# Nanobody swaps against a bacterial truncated hemoglobin

The target was a group 1 truncated hemoglobin, a compact heme-binding protein from bacteria.

Target sequence: MSSLFERIGGKPAVEAAVDLFYEKVLADNRIKHFFEGVDMKRQANHQKMFLTYAFGGAPNYPGKSMRQAHQRLVDDLGLTDEHFDAVIENLGATLKELGVADDRIGEAAAIAESTRNDVLCR

Starting nanobody: DVQLVESGGGLVQPGGSLRLSCAASGRTAGIVAVGWFRQAPGKAREFVVAIKRGETPDDAVSLEGRFTISRDNAKNTVYLQINSLRPEDTAVYYCASLNRIGDVSVTRPSSYDYWGQGTLVTVSS

The site was mostly helical. It combined a nonpolar patch on the target (Ile8, Pro12, Ala13, Ala16, Leu20, Leu98 and Val100) with nearby charged residues, including Glu15, Asp19, Glu23, Lys24 and Glu97.

Nothing was tested at the bench, and all structures and binding outcomes here were computed. Each step applied swaps to the parent, the best design up to that point. Residues are numbered sequentially along each chain, without an antibody numbering scheme.

## Step 1: R100D

The R100D variant was compared with the parent, and its predicted binding was judged far worse. The binder's Arg100, in CDR3, had rested against target Leu98, whereas the aspartate variant could not be placed reliably. Aspartate is short and negative, probably a poor match for a leucine beside the target's Glu97.

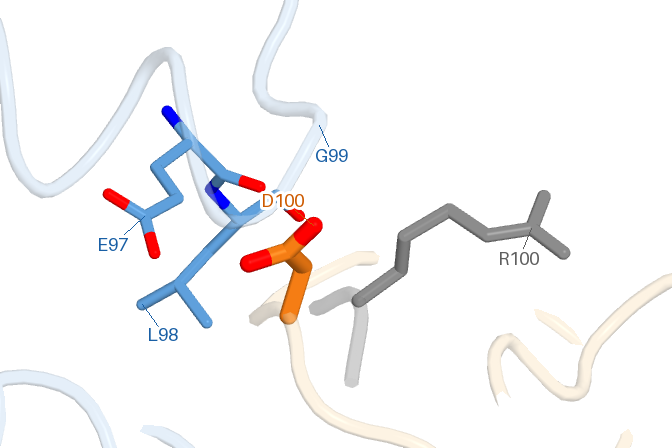
R100D laid onto the parent's pose near target Glu97, Leu98 and Gly99, with the old side chain gray, the new one orange and target residues blue. Only one of the repeated predictions is pictured each time, with dashes for its possible hydrogen bonds; some don't hold up in repeat predictions, and the text doesn't count them.

## Step 2: I101S

Note on I101S: predicted binding fell sharply. Ile101 in CDR3 had nestled among target Ile8, Ala13, Leu98 and Val100, with a backbone hydrogen bond to Leu98. Serine left no trustworthy pose, suggesting that this hydrophobic cluster needed more than a small polar side chain.

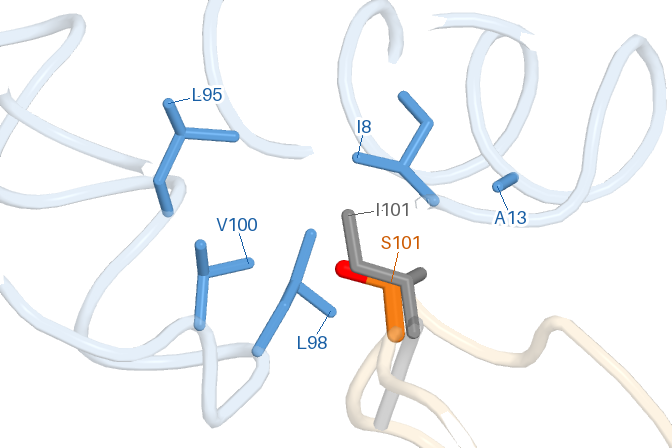
I101S laid onto the parent's pose among target Ile8, Ala13, Leu95, Leu98 and Val100.

## Step 3: G102P

Summary for G102P: a predicted setback. The backbone of Gly102 in CDR3 had hydrogen-bonded to that of target Ile8, and with proline the pose became uncertain. Proline restricts the backbone and lacks an amide hydrogen, either of which could have disrupted that pairing.

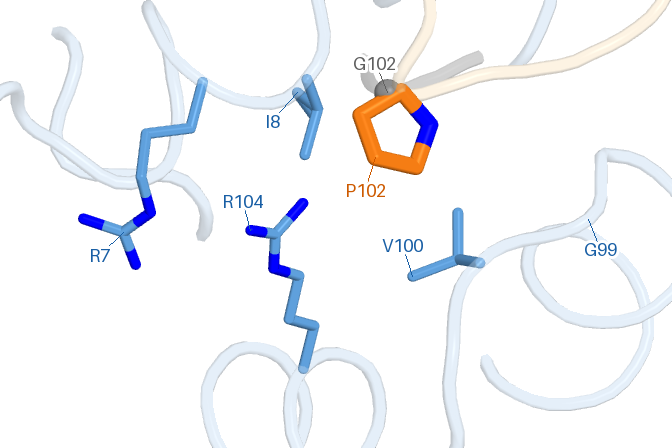
G102P near target Arg7, Ile8, Gly99 and Val100.

## Step 4: G30P

With G30P, the binder was predicted to grip the target about the same. Gly30 in CDR1 had only grazed target Ala16 and Leu98. Proline added a faint touch on Leu20, apparently too little to matter, and the starting design remained the parent.

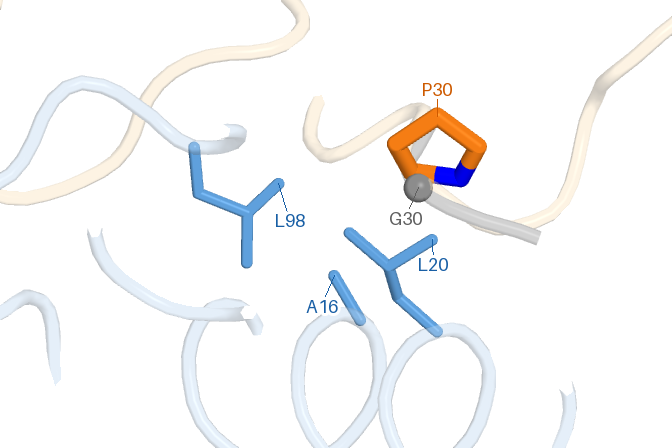
G30P beside target Ala16, Leu20 and Leu98.

## Step 5: G54T

The G54T variant was judged equivalent to the parent in predicted binding. Gly54 in CDR2 had brushed target Glu15, while threonine lay against both Lys11 and Glu15. Contact with such flexible, charged side chains may have been worth little, and the swap was not kept.

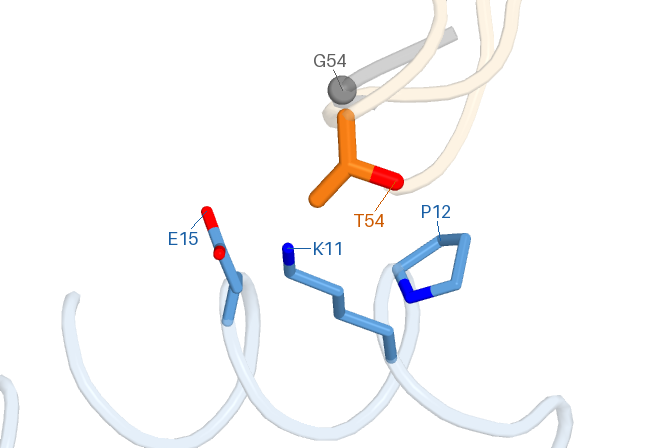
G54T beside target Lys11, Pro12 and Glu15.

## Step 6: R27L

Note on R27L: predicted binding went down. Arg27 in CDR1 had formed salt bridges with target Glu23 and Glu97, despite lying near the like-charged Lys24. Leucine hardly reached either glutamate. The binder's Ala29 gained contact with Glu23, but the lost charge pairing seemed to outweigh both that and any relief from Lys24.

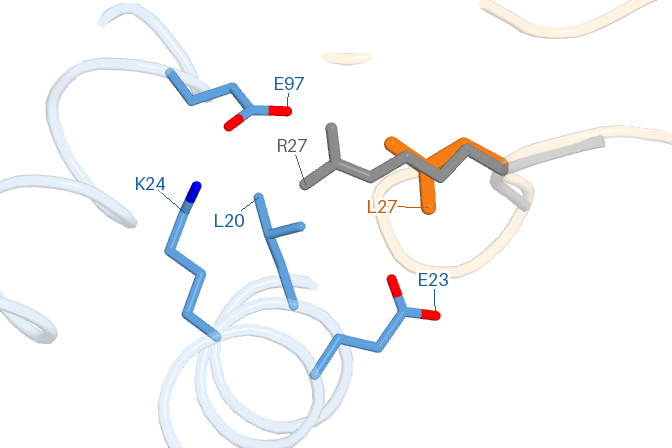
R27L near target Leu20, Glu23, Lys24 and Glu97.

## Step 7: I31T, R53K and N99H

Summary for I31T, R53K and N99H together: a predicted improvement, which became the new parent. In CDR2, Lys53 kept the arginine's salt bridge to target Asp19 and its contacts with Glu15 and Ala16, while leaning on Asp19 in place of Pro12. Thr31 in CDR1 still only skimmed target Ala16, as His99 in CDR3 did Glu97 and Leu98.

Elsewhere, the binder's Ala29 gained contact with target Leu20, and its Val32 with Ala16. CDR1 may have settled more closely onto the helix, but no single swap could be credited.

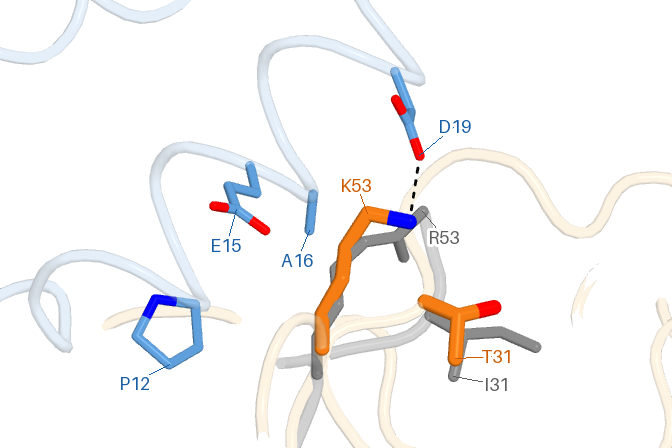
R53K and I31T near target Pro12, Glu15, Ala16 and Asp19.

## Step 8: V32Y

With V32Y, the binder was predicted to grip the target better. Val32 in CDR1 had sat against target Ala16, whereas tyrosine lay over Pro12 and Ala13. Aromatic rings pair well with proline, and this broad side chain probably covered the low, nonpolar surface more fully. The variant became the parent, carrying I31T, V32Y, R53K and N99H.

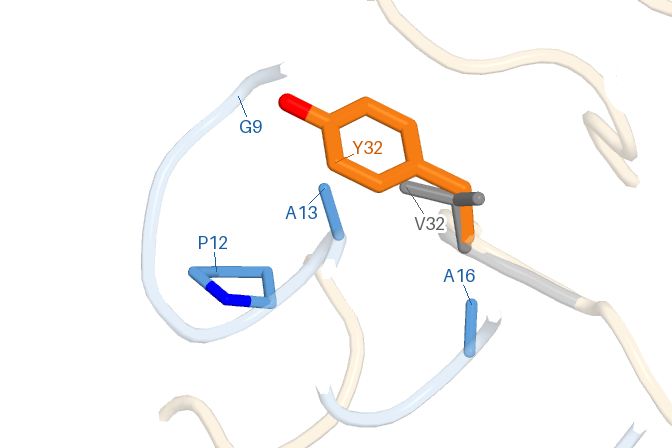
V32Y beside target Gly9, Pro12, Ala13 and Ala16.

## Step 9: Y32D, G54R and H99R

The variant with Y32D, G54R and H99R was judged far worse than the parent in predicted binding, and had no dependable pose. The binder's Tyr32 had covered target Pro12 and Ala13, while its Gly54 and His99 had made only glancing contacts. A charge on the nonpolar patch was a plausible cause, although the arginines could also have contributed.

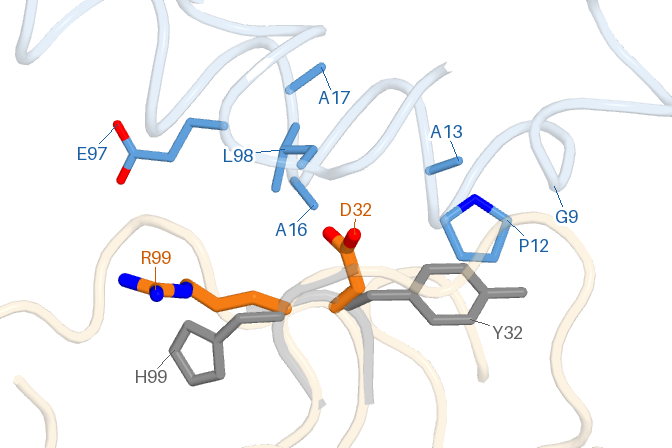
Y32D and H99R laid onto the parent's pose near target Pro12, Ala13, Ala16, Glu97 and Leu98.

## Step 10: G30R, Y32G and K53R

Note on G30R, Y32G and K53R: predicted binding dropped steeply, and the binder could not be positioned with confidence. The swaps removed the ring over target Pro12 and Ala13, put a bulky residue where Gly30 had skirted the helix, and restored the original arginine opposite Asp19. Since that arginine had been tolerated earlier, the CDR1 swaps were the likelier causes.

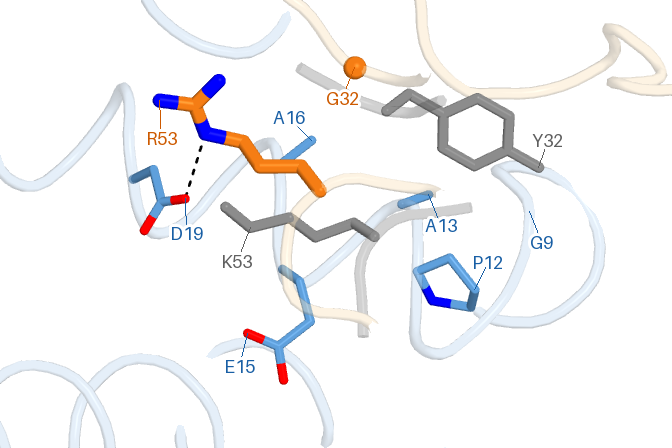
K53R and Y32G near target Pro12, Ala13, Glu15, Ala16 and Asp19.

## Step 11: A29S, K53I and G102S

Summary for A29S, K53I and G102S: a predicted setback. The binder's Ser29 gained a hydrogen bond to target Glu23 but lost touch with Leu20. Ile53 lay along target Pro12, Glu15 and Ala16 without the salt bridge to Asp19. Ser102 gave up the backbone bond to Ile8 for faint contacts around Gly99.

The binder's Gly30 also gained a backbone hydrogen bond to Asp19, and its Tyr32 reached Ala16. The losses apparently outweighed these gains, though their shares could not be separated.

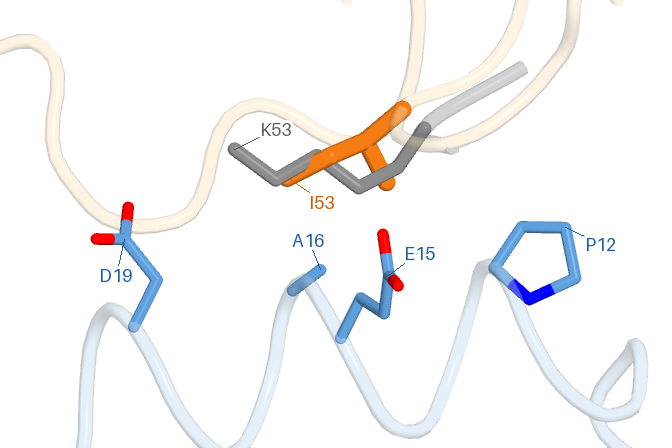
K53I beside target Pro12, Glu15, Ala16 and Asp19.

## Step 12: R100I

With R100I, the binder was predicted to grip the target far worse. Arg100's contact with target Leu98 gave way to an unreliable pose, even though isoleucine is hydrophobic. As aspartate had also fared badly, arginine's length or positive charge probably mattered, but the contacts did not show which.

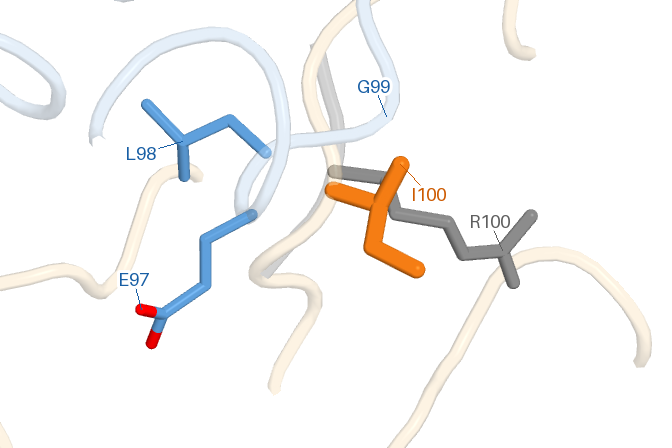
R100I laid onto the parent's pose near target Glu97, Leu98 and Gly99.

## Step 13: H99N

The H99N reversion was judged equivalent to the parent in predicted binding. Both residues only brushed target Glu97 and Leu98, and an added contact between the binder's Lys53 and target Asp19 brought no evident benefit. His99 was retained, although it now looked unlikely to have driven the gain in step 7.

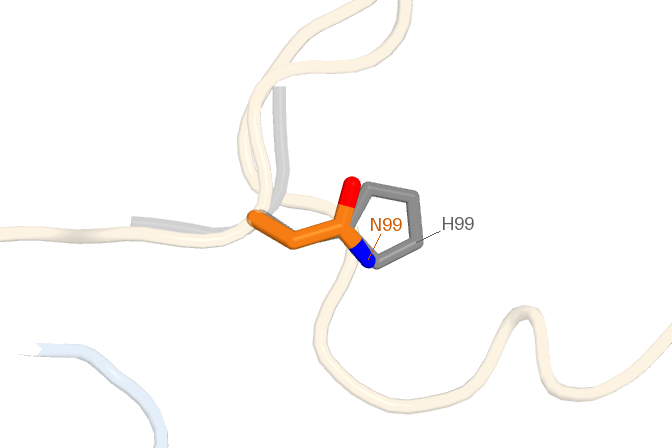
H99N, with no target residue close enough to be drawn.

## Step 14: Y32K

Note on Y32K: predicted binding went down heavily. Tyr32 had covered target Pro12 and Ala13, and lysine yielded no credible pose. Valine and tyrosine had both been accommodated here, so the position seemed to need an uncharged side chain with a good nonpolar surface.

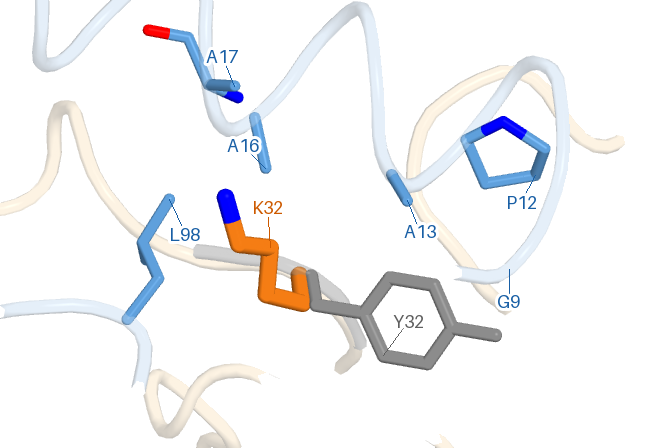
Y32K laid onto the parent's pose near target Gly9, Pro12, Ala13 and Ala16.

## Step 15: K52R

Summary for K52R: a neutral change in predicted binding. Lysine and arginine at this CDR2 position both rested on target Pro12, presumably through their similar hydrocarbon stems. The parent kept Lys52.

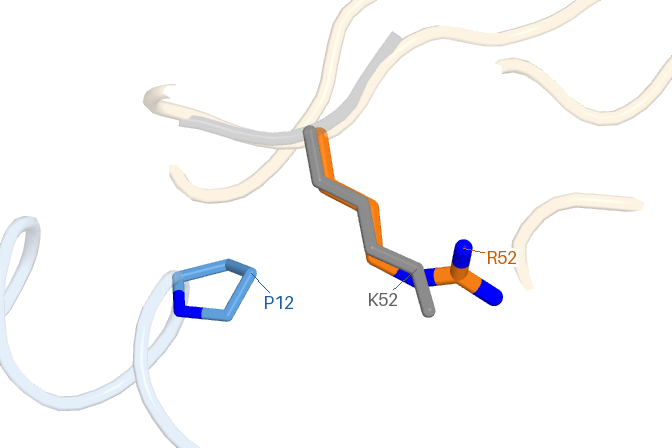
K52R beside target Pro12.

## Step 16: G30P

With G30P, now made on the later parent, the binder was predicted to grip the target far worse. Proline pressed against target Ala16, Asp19 and Leu20, which glycine had merely grazed. Meanwhile, the binder's Arg27 lost its salt bridge to Glu97 and moved away from Lys24, and its Ala29 lost contact with Asp19.

The same swap had been neutral in step 4. The intervening changes may have seated CDR1 so that proline could no longer fit without displacing its neighbors.

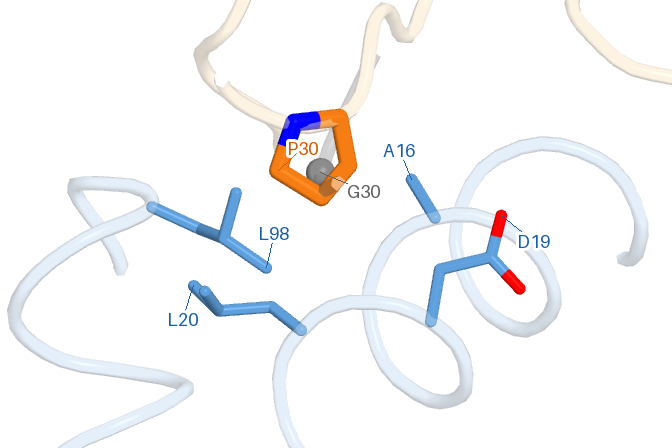
G30P beside target Ala16, Asp19, Leu20 and Leu98.

## Step 17: H99K, G102V and D103N

The variant with H99K, G102V and D103N was judged far worse than the parent in predicted binding. The binder's Val102 leaned on target Gly99 and Val100 but lacked glycine's backbone bond to Ile8. Lys99 stayed marginal, and position 103 made no lasting contact before or after. The lost bond was the clearest change in this CDR3 variant.

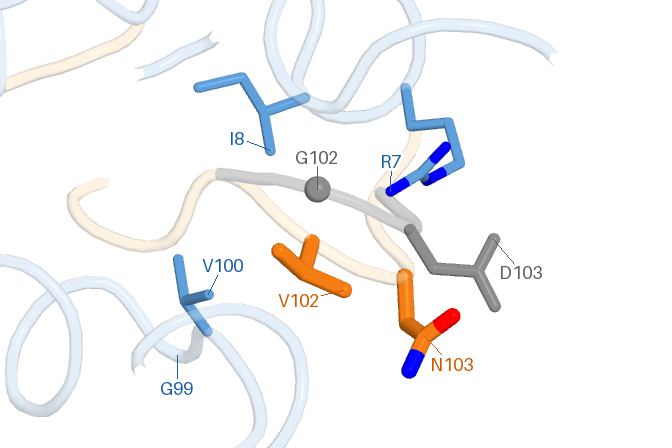
G102V and D103N near target Arg7, Ile8, Gly99 and Val100.

## Step 18: G102V

Note on G102V alone: predicted binding went down. Valine again traded the backbone bond to target Ile8 for contact with Gly99 and Val100. Proline and serine variants had also fared worse, suggesting that the bond depended on glycine's small size or flexibility. The drop was milder than in step 17, so H99K, D103N or both probably added a cost that the contacts did not explain.

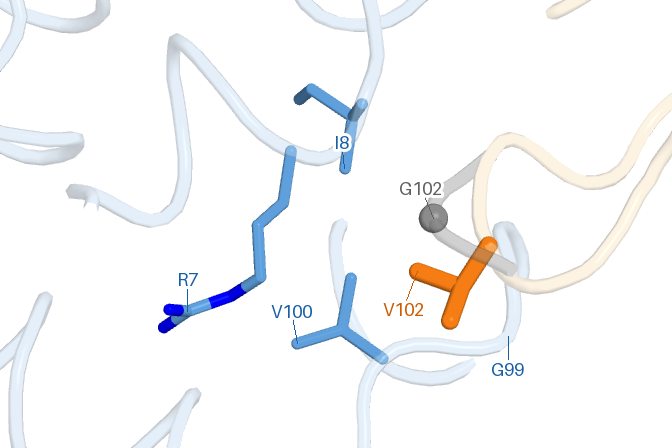
G102V near target Arg7, Ile8, Gly99 and Val100.

## The resulting design

The best design came from step 8 and carried I31T, V32Y, R53K and N99H. Its predicted binding was far better than that of the start, with moderate confidence in the modelled interface.

Final sequence: DVQLVESGGGLVQPGGSLRLSCAASGRTAGTYAVGWFRQAPGKAREFVVAIKKGETPDDAVSLEGRFTISRDNAKNTVYLQINSLRPEDTAVYYCASLHRIGDVSVTRPSSYDYWGQGTLVTVSS

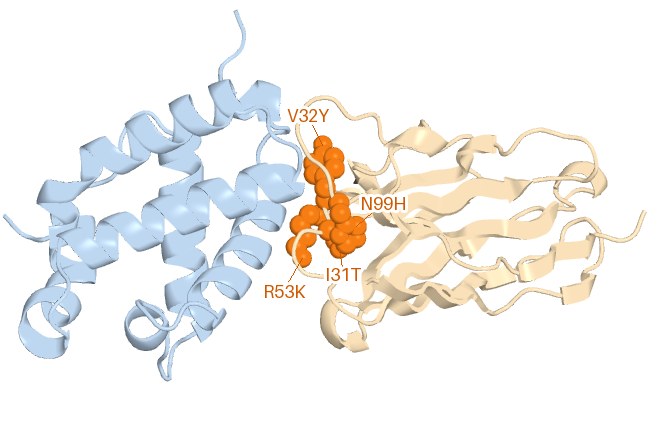
The whole final complex, with the target pale blue, the binder pale orange and side chains that differ from the start as orange spheres.

## What this target wants from a binder

The predictions favored a nonpolar center flanked by positive charges. In CDR3, that meant Arg100 against target Leu98, a hydrophobic Ile101 among Ile8, Ala13, Leu98 and Val100, and Gly102 bonding to the Ile8 backbone. In CDR1, an aromatic Tyr32 over target Pro12 and Ala13 gave the only gain traceable to a single swap.

Around that center, the favored design paired Arg27 with target Glu23 and Glu97, and Lys53 with Asp19, although Lys53's role was never tested alone. Its small Ala29 fitted against Asp19, Leu20 and Glu23. Binder position 52 accepted lysine or arginine, 54 glycine or threonine, and 99 asparagine or histidine.

The predictions argued against charge at binder position 32, a small polar residue at 101, losing the arginine at 27 or 100, and replacing Gly102. Glycine was also the safer choice at 30, where tolerance of proline depended on the parent. New contacts generally did not make up for a lost salt bridge or backbone hydrogen bond.